Biochemist: The target is 2,3,4,5-tetrahydropyridine-2,6-dicarboxylate N-acetyltransferase from Microcystis: MFNLKHQLYLLISKFLEEQERIEKRQQLSENATFHSSVKFIGKCENYRGDKSLITIGENTIILGELFLFTHGGKIEIGKNCYIGEKTGIRSANSIKIGNEVIIADDVNIYDTDAHSLNYVLRQK

The starting design is an 85-residue minibinder: MDDFTILDVEATRDFFSIRFRNDADRPRRVRISVRNLDGGTVKIIVVEVDAGATITIEVRRPPPLEVEHLFGDDPPERLSFEPEA

A model of the two together, with the target as the first chain:
Amino acid sequence: MFNLKHQLYLLISKFLEEQERIEKRQQLSENATFHSSVKFIGKCENYRGDKSLITIGENTIILGELFLFTHGGKIEIGKNCYIGEKTGIRSANSIKIGNEVIIADDVNIYDTDAHSLNYVLRQK
Amino acid sequence: MDDFTILDVEATRDFFSIRFRNDADRPRRVRISVRNLDGGTVKIIVVEVDAGATITIEVRRPPPLEVEHLFGDDPPERLSFEPEA
């Protein structure tokens, strides 16, 4: 009896995790252009409104955040990359990540003077 | 370090930061490695930087509020900037 209830909770938990993955991928598809093999459990905020401005290549895994500012920005991520958790890529001009790149967890990459605004540091 | 200008380097308990510009007339790749004091690599960042572009890369450290860091030393790690050929 107790074992059956536990198994039902595990099944429900797996279902909810899968729904979250689908939702994350849908959010990504509204904000970026990416190869079907891409795995995404991070966050993508494209305030430019043009999903061609964020491109993600084959077999890339993104656990972090991609961010375009309202007035500018472009992010290109190539094939076979890994973008770690709590890592942010924030562009007002252009940031390109080549192929077969590993970016560790807890990294901020930006092409603005956002450091002087402390904005990037506060978004963890 | 041909064709790159390091504009700023900052290191605190909470982060390492490097701001640099690609002075070449073509895109160049840069590897930034955070290594512990014995030379082992802890974090790797590779970026392609467009001609004339300025990029800031900030590597956050674990908060010193965790027990293992509460009475810890200065960072056991170092930041290195390695332009790729």
């Amino acid at each position: 009896m107790f074992n059956l209830k536990h198994q039902l909770y595990l099944l429900i938990s797996k279902f909810l995790e899968e729904q979250e993955r689908i939702e994350k991928r849908q959010q990504l598809s509204e904000n970026a252009t990416f190869h079907s093999s891409v795995k995404f459990i991070g966050k993508c905020e494209n305030y430019r409104g043009d999903k061609s401005l964020i491109t993600i290549g084959e077999n890339t895994i993104i656990l972090g955040e991609l961010f375009l500012f309202t007035h500018g920005g472009k992010i290109e991520i190539g094939k076979n990359c890994y973008i770690g958790e709590k890592t942010g890529i924030r562009s007002a001009n252009s940031i390109k990540i080549g192929n077969e790149v590993i970016i560790a967890d807890d990294v901020n990459i930006y092409d603005t003077d956002a450091h002087s605004l402390n904005y990037v540091l506060r978004q963890k | 370090m041909d064709d790159f200008t390091i504009l700023d380097v900052e290191a605190t308990r909470d982060f390492f930061s490097i701001r640099f510009r690609n002075d070449a007339d073509r895109p160049r790749r840069v590897r930034i490695s955070v290594r512990n004091l014995d030379g082992g690599t802890v974090k790797i960042i590779v970026v392609e930087v467009d001609a004339g572009a300025t990029i800031t890369i900030e590597v956050r450290r674990p908060p010193p509020l965790e027990v293992e860091h509460l009475f810890g030393d200065d960072p056991p790690e170092r930041l290195s900037f390695e332009p790729e050929a």

Where do they meet?

Structural biologist: Mainly along the target's strands and loops from Lys96 to Asp111, where binder strands 4 and 5 make backbone hydrogen bonds. Residues numbered above 85 are always the target's. All the structures and binding outcomes here come from computation, and none is a measurement.

Biochemist: Each trial builds on the current best design, the reference. Does E10A+V46I make the binder less effective?

Structural biologist: No, it is predicted to be about equally effective. Binder position 10 has no lasting contact either way, and Ile46 rests on target Val101 as valine does. The starting design remains the reference.

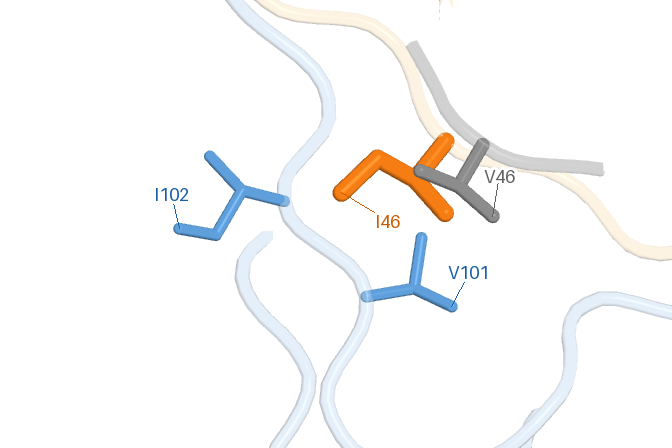
V46I beside target Val101 and Ile102, with the old side chain gray, the new one orange and target residues blue. Here and below, any dashes link polar atoms that lie close in one sampled model; the text counts only contacts that most of the models share.

Biochemist: Does D2T+R19K+R60K weaken or strengthen binding?

Structural biologist: Neither; predicted binding is steady, so the reference stands. Lys19 gains a salt bridge to target Asp113. Lys60 keeps its hold on Asp106 but loses arginine's hydrogen bond to the Lys86 backbone, so gain and loss may cancel. Loop position 2 stays uninvolved.

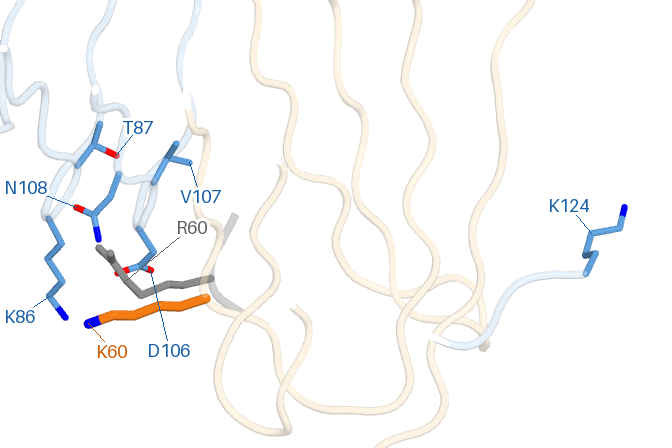
R60K near target Lys86, Asp106 and Asn108.

Biochemist: I only have budget for improvements. Does P27E+I45A qualify?

Structural biologist: It does; predicted binding goes up, and this becomes the reference. Unlike proline, Glu27 reaches from its loop to form a salt bridge with target Lys96. Ala45 only grazes Ile103 and Val107, where isoleucine nestled, while binder Val47 gains contact with Ile109. The charge pair, a closer fit of strand 4, or both could be responsible.

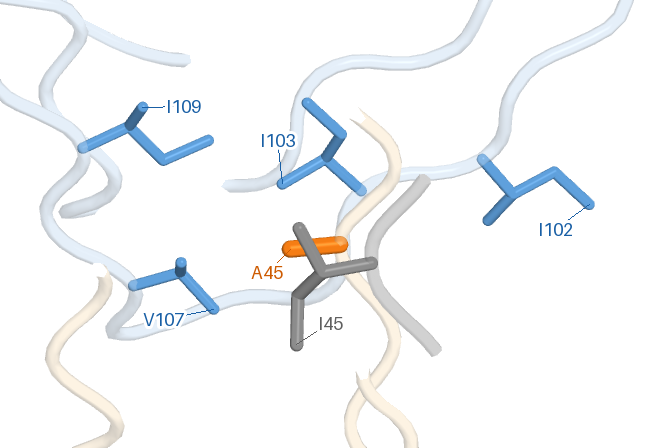
I45A facing target Ile103, Val107 and Ile109.

Biochemist: How does V59P affect the thermodynamic favourability of binding?

Structural biologist: It drops sharply in the prediction, leaving no reliable binding arrangement, so the swap is discarded. Val59 only brushes target Asp106 and Val107, but its neighbours in strand 5 both make backbone bonds to the target. Proline lacks an amide hydrogen and probably distorts that strand.

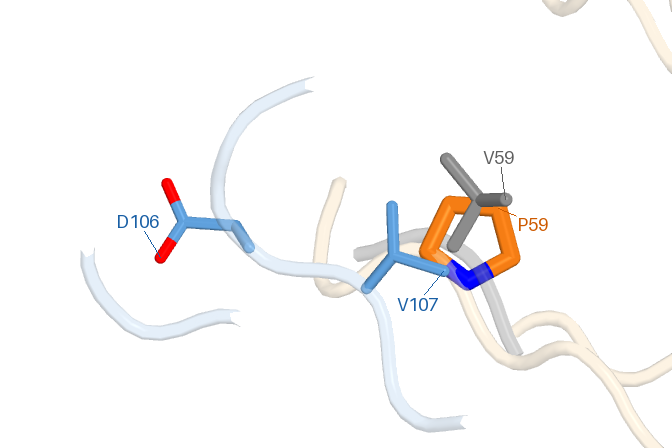
V59P beside target Asp106 and Val107.

Biochemist: Does E48K+E58R reduce the binder's hold?

Structural biologist: Yes, the predicted hold is greatly reduced, and the binder cannot be placed with confidence. In the reference, which stays, Glu48 lies against target Lys96 and Glu58 forms a salt bridge with Arg122. Both swaps put positive charge beside positive charge, so repulsion is plausible.

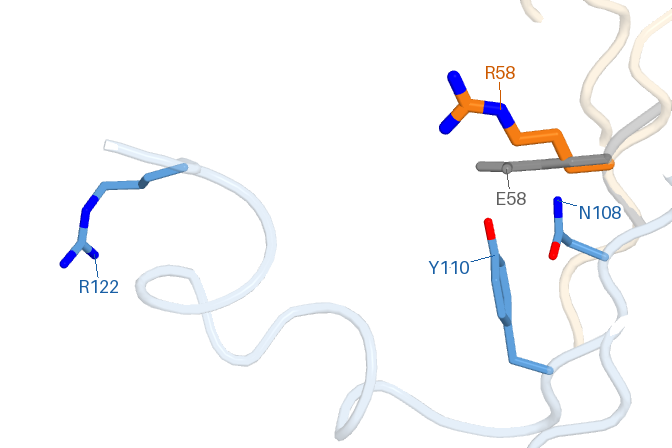
E58R near target Asn108, Tyr110 and Arg122.

Biochemist: Estimate whether K43M+E48W+I57Y improves, impairs or maintains binding.

Structural biologist: It likely impairs it severely, with no dependable complex predicted. Methionine cannot keep Lys43's salt bridge to target Asp106. Trp48 adds bulk by Lys96 and Gly98, as does Tyr57 where isoleucine skims Val107 to Ile109. Any of these could be responsible, and none is kept.

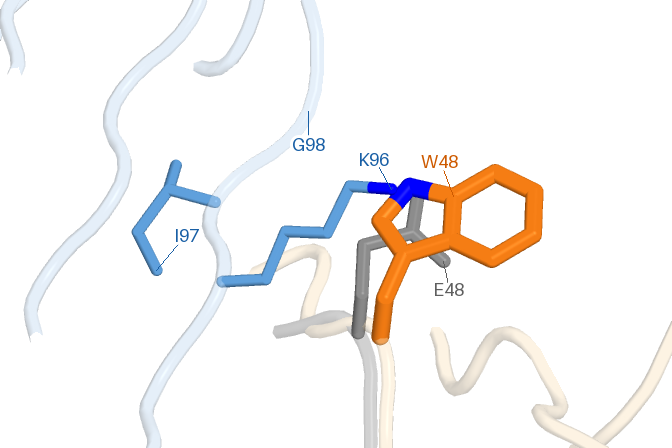
E48W beside target Lys96, Ile97 and Gly98.

Biochemist: Does I44V+A53Q render the binder less effective?

Structural biologist: No, it is predicted to be more effective, and both swaps join the reference. Val44 preserves the backbone bond to target Ala104. Gln53 reaches the Ser94 backbone with a hydrogen bond that alanine's side chain cannot make. That is the visible gain, though neither swap is tested alone.

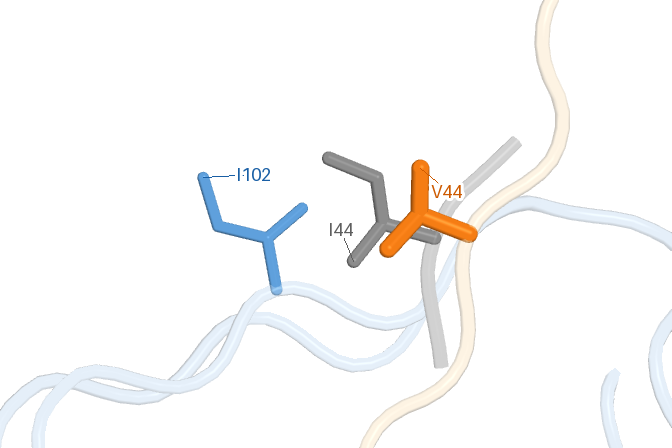
I44V next to target Ile102.

Biochemist: Is binding stronger or weaker with I55V+R60S?

Structural biologist: Weaker, by prediction, so neither is kept. Ile55 sits against target Asp111, which the shorter valine hardly reaches. Ser60 retains the backbone bond to Asp106. Looser packing at 55 may matter, but so may losing the long, positive side chain at 60.

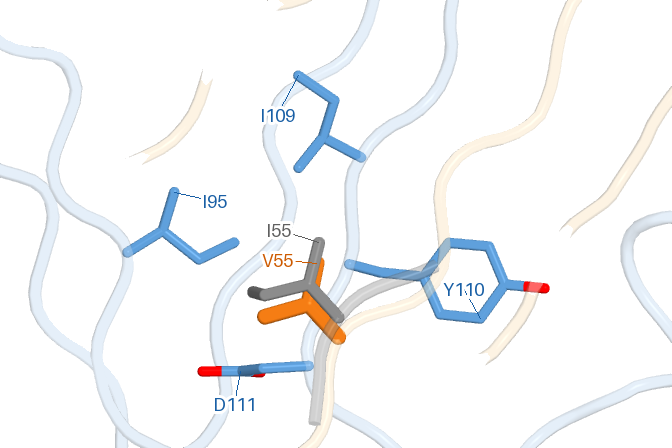
I55V near target Ile109, Tyr110 and Asp111.

Biochemist: Does V44M+A45Y+V46F earn a place in my budget?

Structural biologist: No; predicted binding falls steeply and no trustworthy complex emerges, so the reference stands. Val44 bonds to the backbone of target Ala104, Ala45 lies close to Ile103 and Val107, and Val46 meets Val101. Enlarging all three probably crowds strand 4 off this surface, hydrophobic though it is.

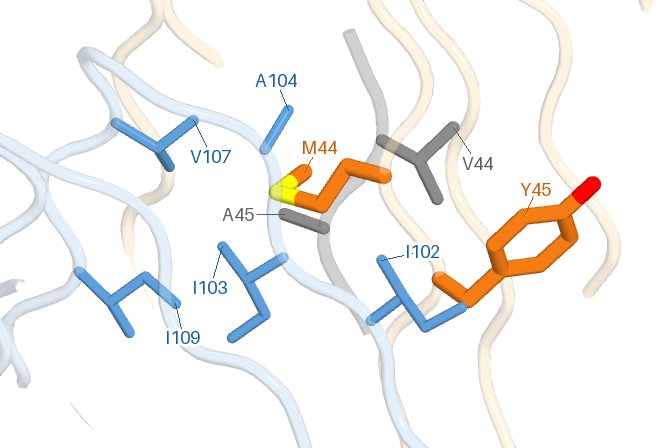
V44M+A45Y by target Ile102, Ile103, Ala104, Val107 and Ile109.

Biochemist: What does V46A+T54I+R60K do to the favourability of binding?

Structural biologist: It goes up in the prediction, giving a new reference. Ala46 eases off target Val101, Ile54 just brushes Tyr110 and Asp111, and Lys60 adds packing against Asp106. Binder Val44 now meets Ile102, while Val47 loses Ile109. The strands may be settling differently, but no single swap can take the credit.

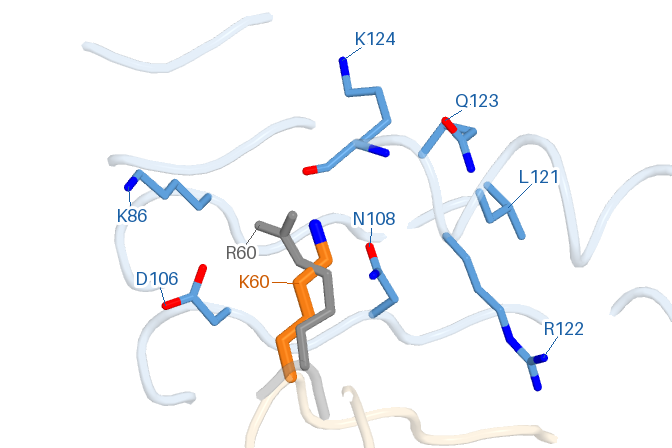
R60K near target Asp106, Asn108 and Lys124.

Biochemist: Does S80I loosen the hold?

Structural biologist: No, the predicted hold is essentially unaffected, and serine stays. Neither residue at this strand 7 position makes lasting contact with the target.

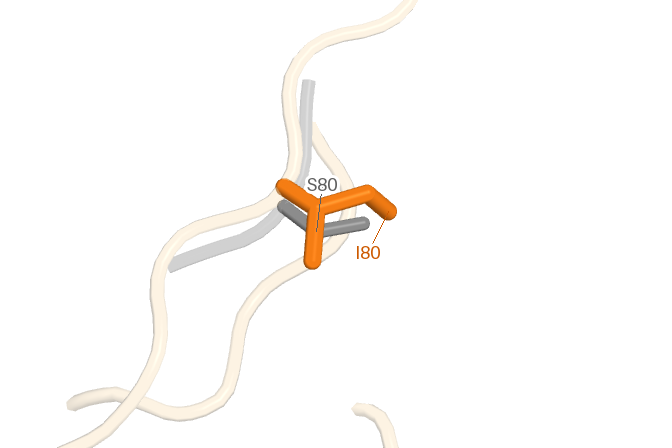
S80I, with no target residue close enough to draw.

Biochemist: What is your estimate for E48Q+I57V?

Structural biologist: It likely impairs binding, so the reference stands. Gln48 keeps the backbone bond to target Lys96 and adds a hydrogen bond to the Gly98 backbone, while Val57 touches as lightly as isoleucine. However, binder Glu27 loses its packing against Lys96, and Val47 against Ile97. Removing negative charge near that lysine may unsettle the area.

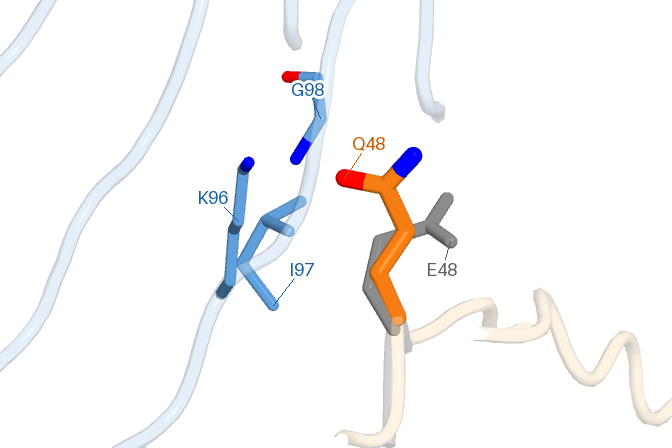
E48Q beside target Lys96, Ile97 and Gly98.

Biochemist: Does S17W+K60Y make the binder less effective?

Structural biologist: Yes, less effective in the prediction, and both are dropped. Trp17 loses serine's faint contact with target Arg122. Tyr60 keeps the backbone bond to Asp106 but loses the packing, and has no positive charge to complement that acid. New contacts from binder Ala46 to Val101 and Glu58 to Asn108 apparently don't compensate.

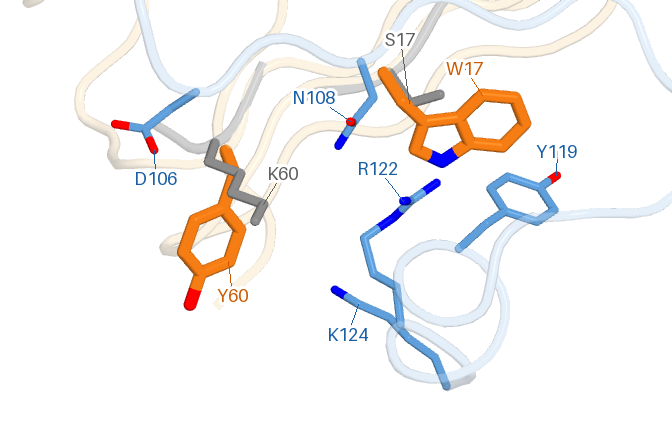
K60Y+S17W near target Asp106, Asn108, Tyr119 and Arg122.

Biochemist: Does E10Q+I55V+K60Q weaken or strengthen binding?

Structural biologist: It is predicted to weaken it, so the reference stays. Glu10 forms a salt bridge with target Arg122 in this reference, and glutamine forfeits it. Val55 again withdraws from Asp111. Gln60 keeps lysine's contacts with Asp106 but not its charge. Each could contribute.

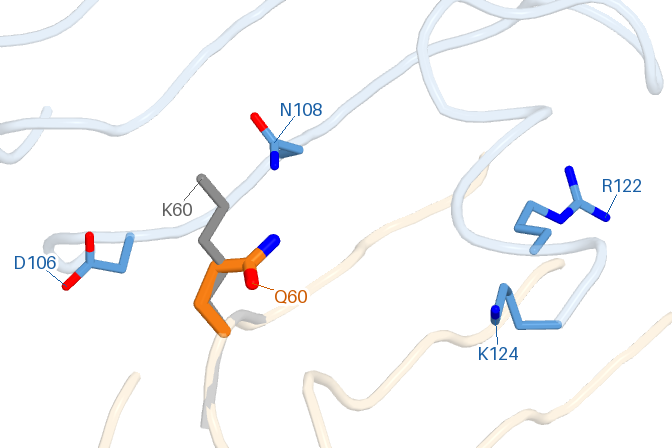
K60Q near target Asp106, Asn108 and Arg122.

Biochemist: Is D50E worth my budget?

Structural biologist: No; predicted binding is flat, and aspartate stays. Either acid in this loop only skims target Ser94. Binder Ala46 gains contact with Val101, to no clear benefit.

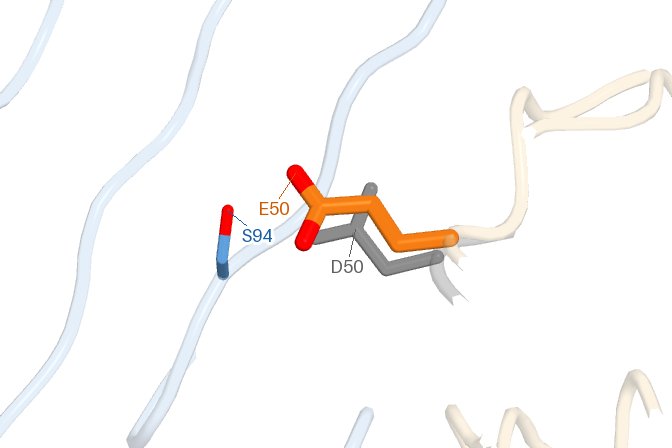
D50E beside target Ser94.

Biochemist: How does R61M affect the favourability of binding?

Structural biologist: It is computed to go up, making this the reference. The contacts don't explain why: neither residue at this loop position steadily touches the target, and binder Lys43 even loses its hydrogen bond to the Asp105 backbone.

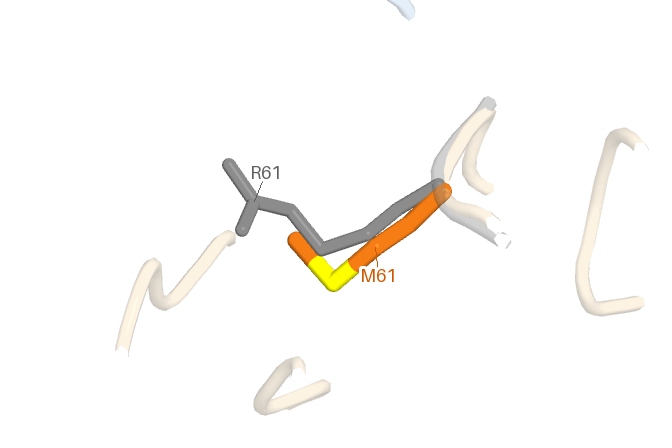
R61M, with no target residue near enough to show.

Biochemist: Does K43V+D50E+E58Q reduce the hold?

Structural biologist: Yes, the predicted hold is much reduced, and none is kept. Val43 still meets target Ala104 but loses the Asp106 salt bridge. Gln58 keeps the backbone bond to Asn108, yet trades its Tyr110 contacts for another hydrogen bond to Asn108. Glu50 leaves Ser94, and binder Val44 leaves Ile102, although Glu48 gains a salt bridge to Lys96. Since D50E alone was neutral earlier, I suspect the other two swaps.

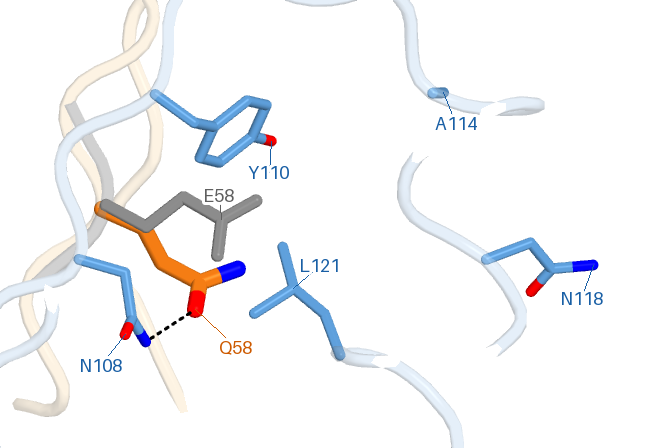
E58Q near target Asn108, Tyr110 and Leu121.

Biochemist: Which design is best overall?

Structural biologist: The one carrying P27E+I44V+I45A+V46A+A53Q+T54I+R60K+R61M, with a confidently modelled interface and far better predicted binding than the start: MDDFTILDVEATRDFFSIRFRNDADRERRVRISVRNLDGGTVKVAAVEVDAGQIITIEVKMPPPLEVEHLFGDDPPERLSFEPEA

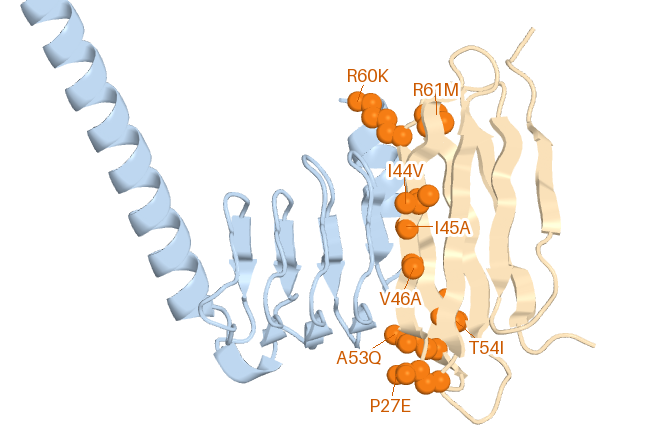
The final complex, with the target pale blue, the binder pale orange and side chains that differ from the start as orange spheres.

Biochemist: What does this target want from a binder?

Structural biologist: The predictions favor two regular strands, with binder positions 44, 48, 56, 58 and 60 bonding to the backbones of target Ala104, Lys96, Tyr110, Asn108 and Asp106. They favor compact side chains at 44 to 46, with Val47, Ile55 and Val59 resting against Ile97, Asp111 and Val107.

Around that core, they favor glutamates at 27 and 48 by Lys96, Glu58 by Tyr110, lysines at 43 and 60 by Asp106, and Gln53 reaching Ser94. Met61 helps for reasons unknown. Most of these preferences are inferred from combined swaps. Avoid proline at 59, bulky residues along strand 4, shortening Ile55, and neutralising or reversing the charges at 43, 48, 58 and 60.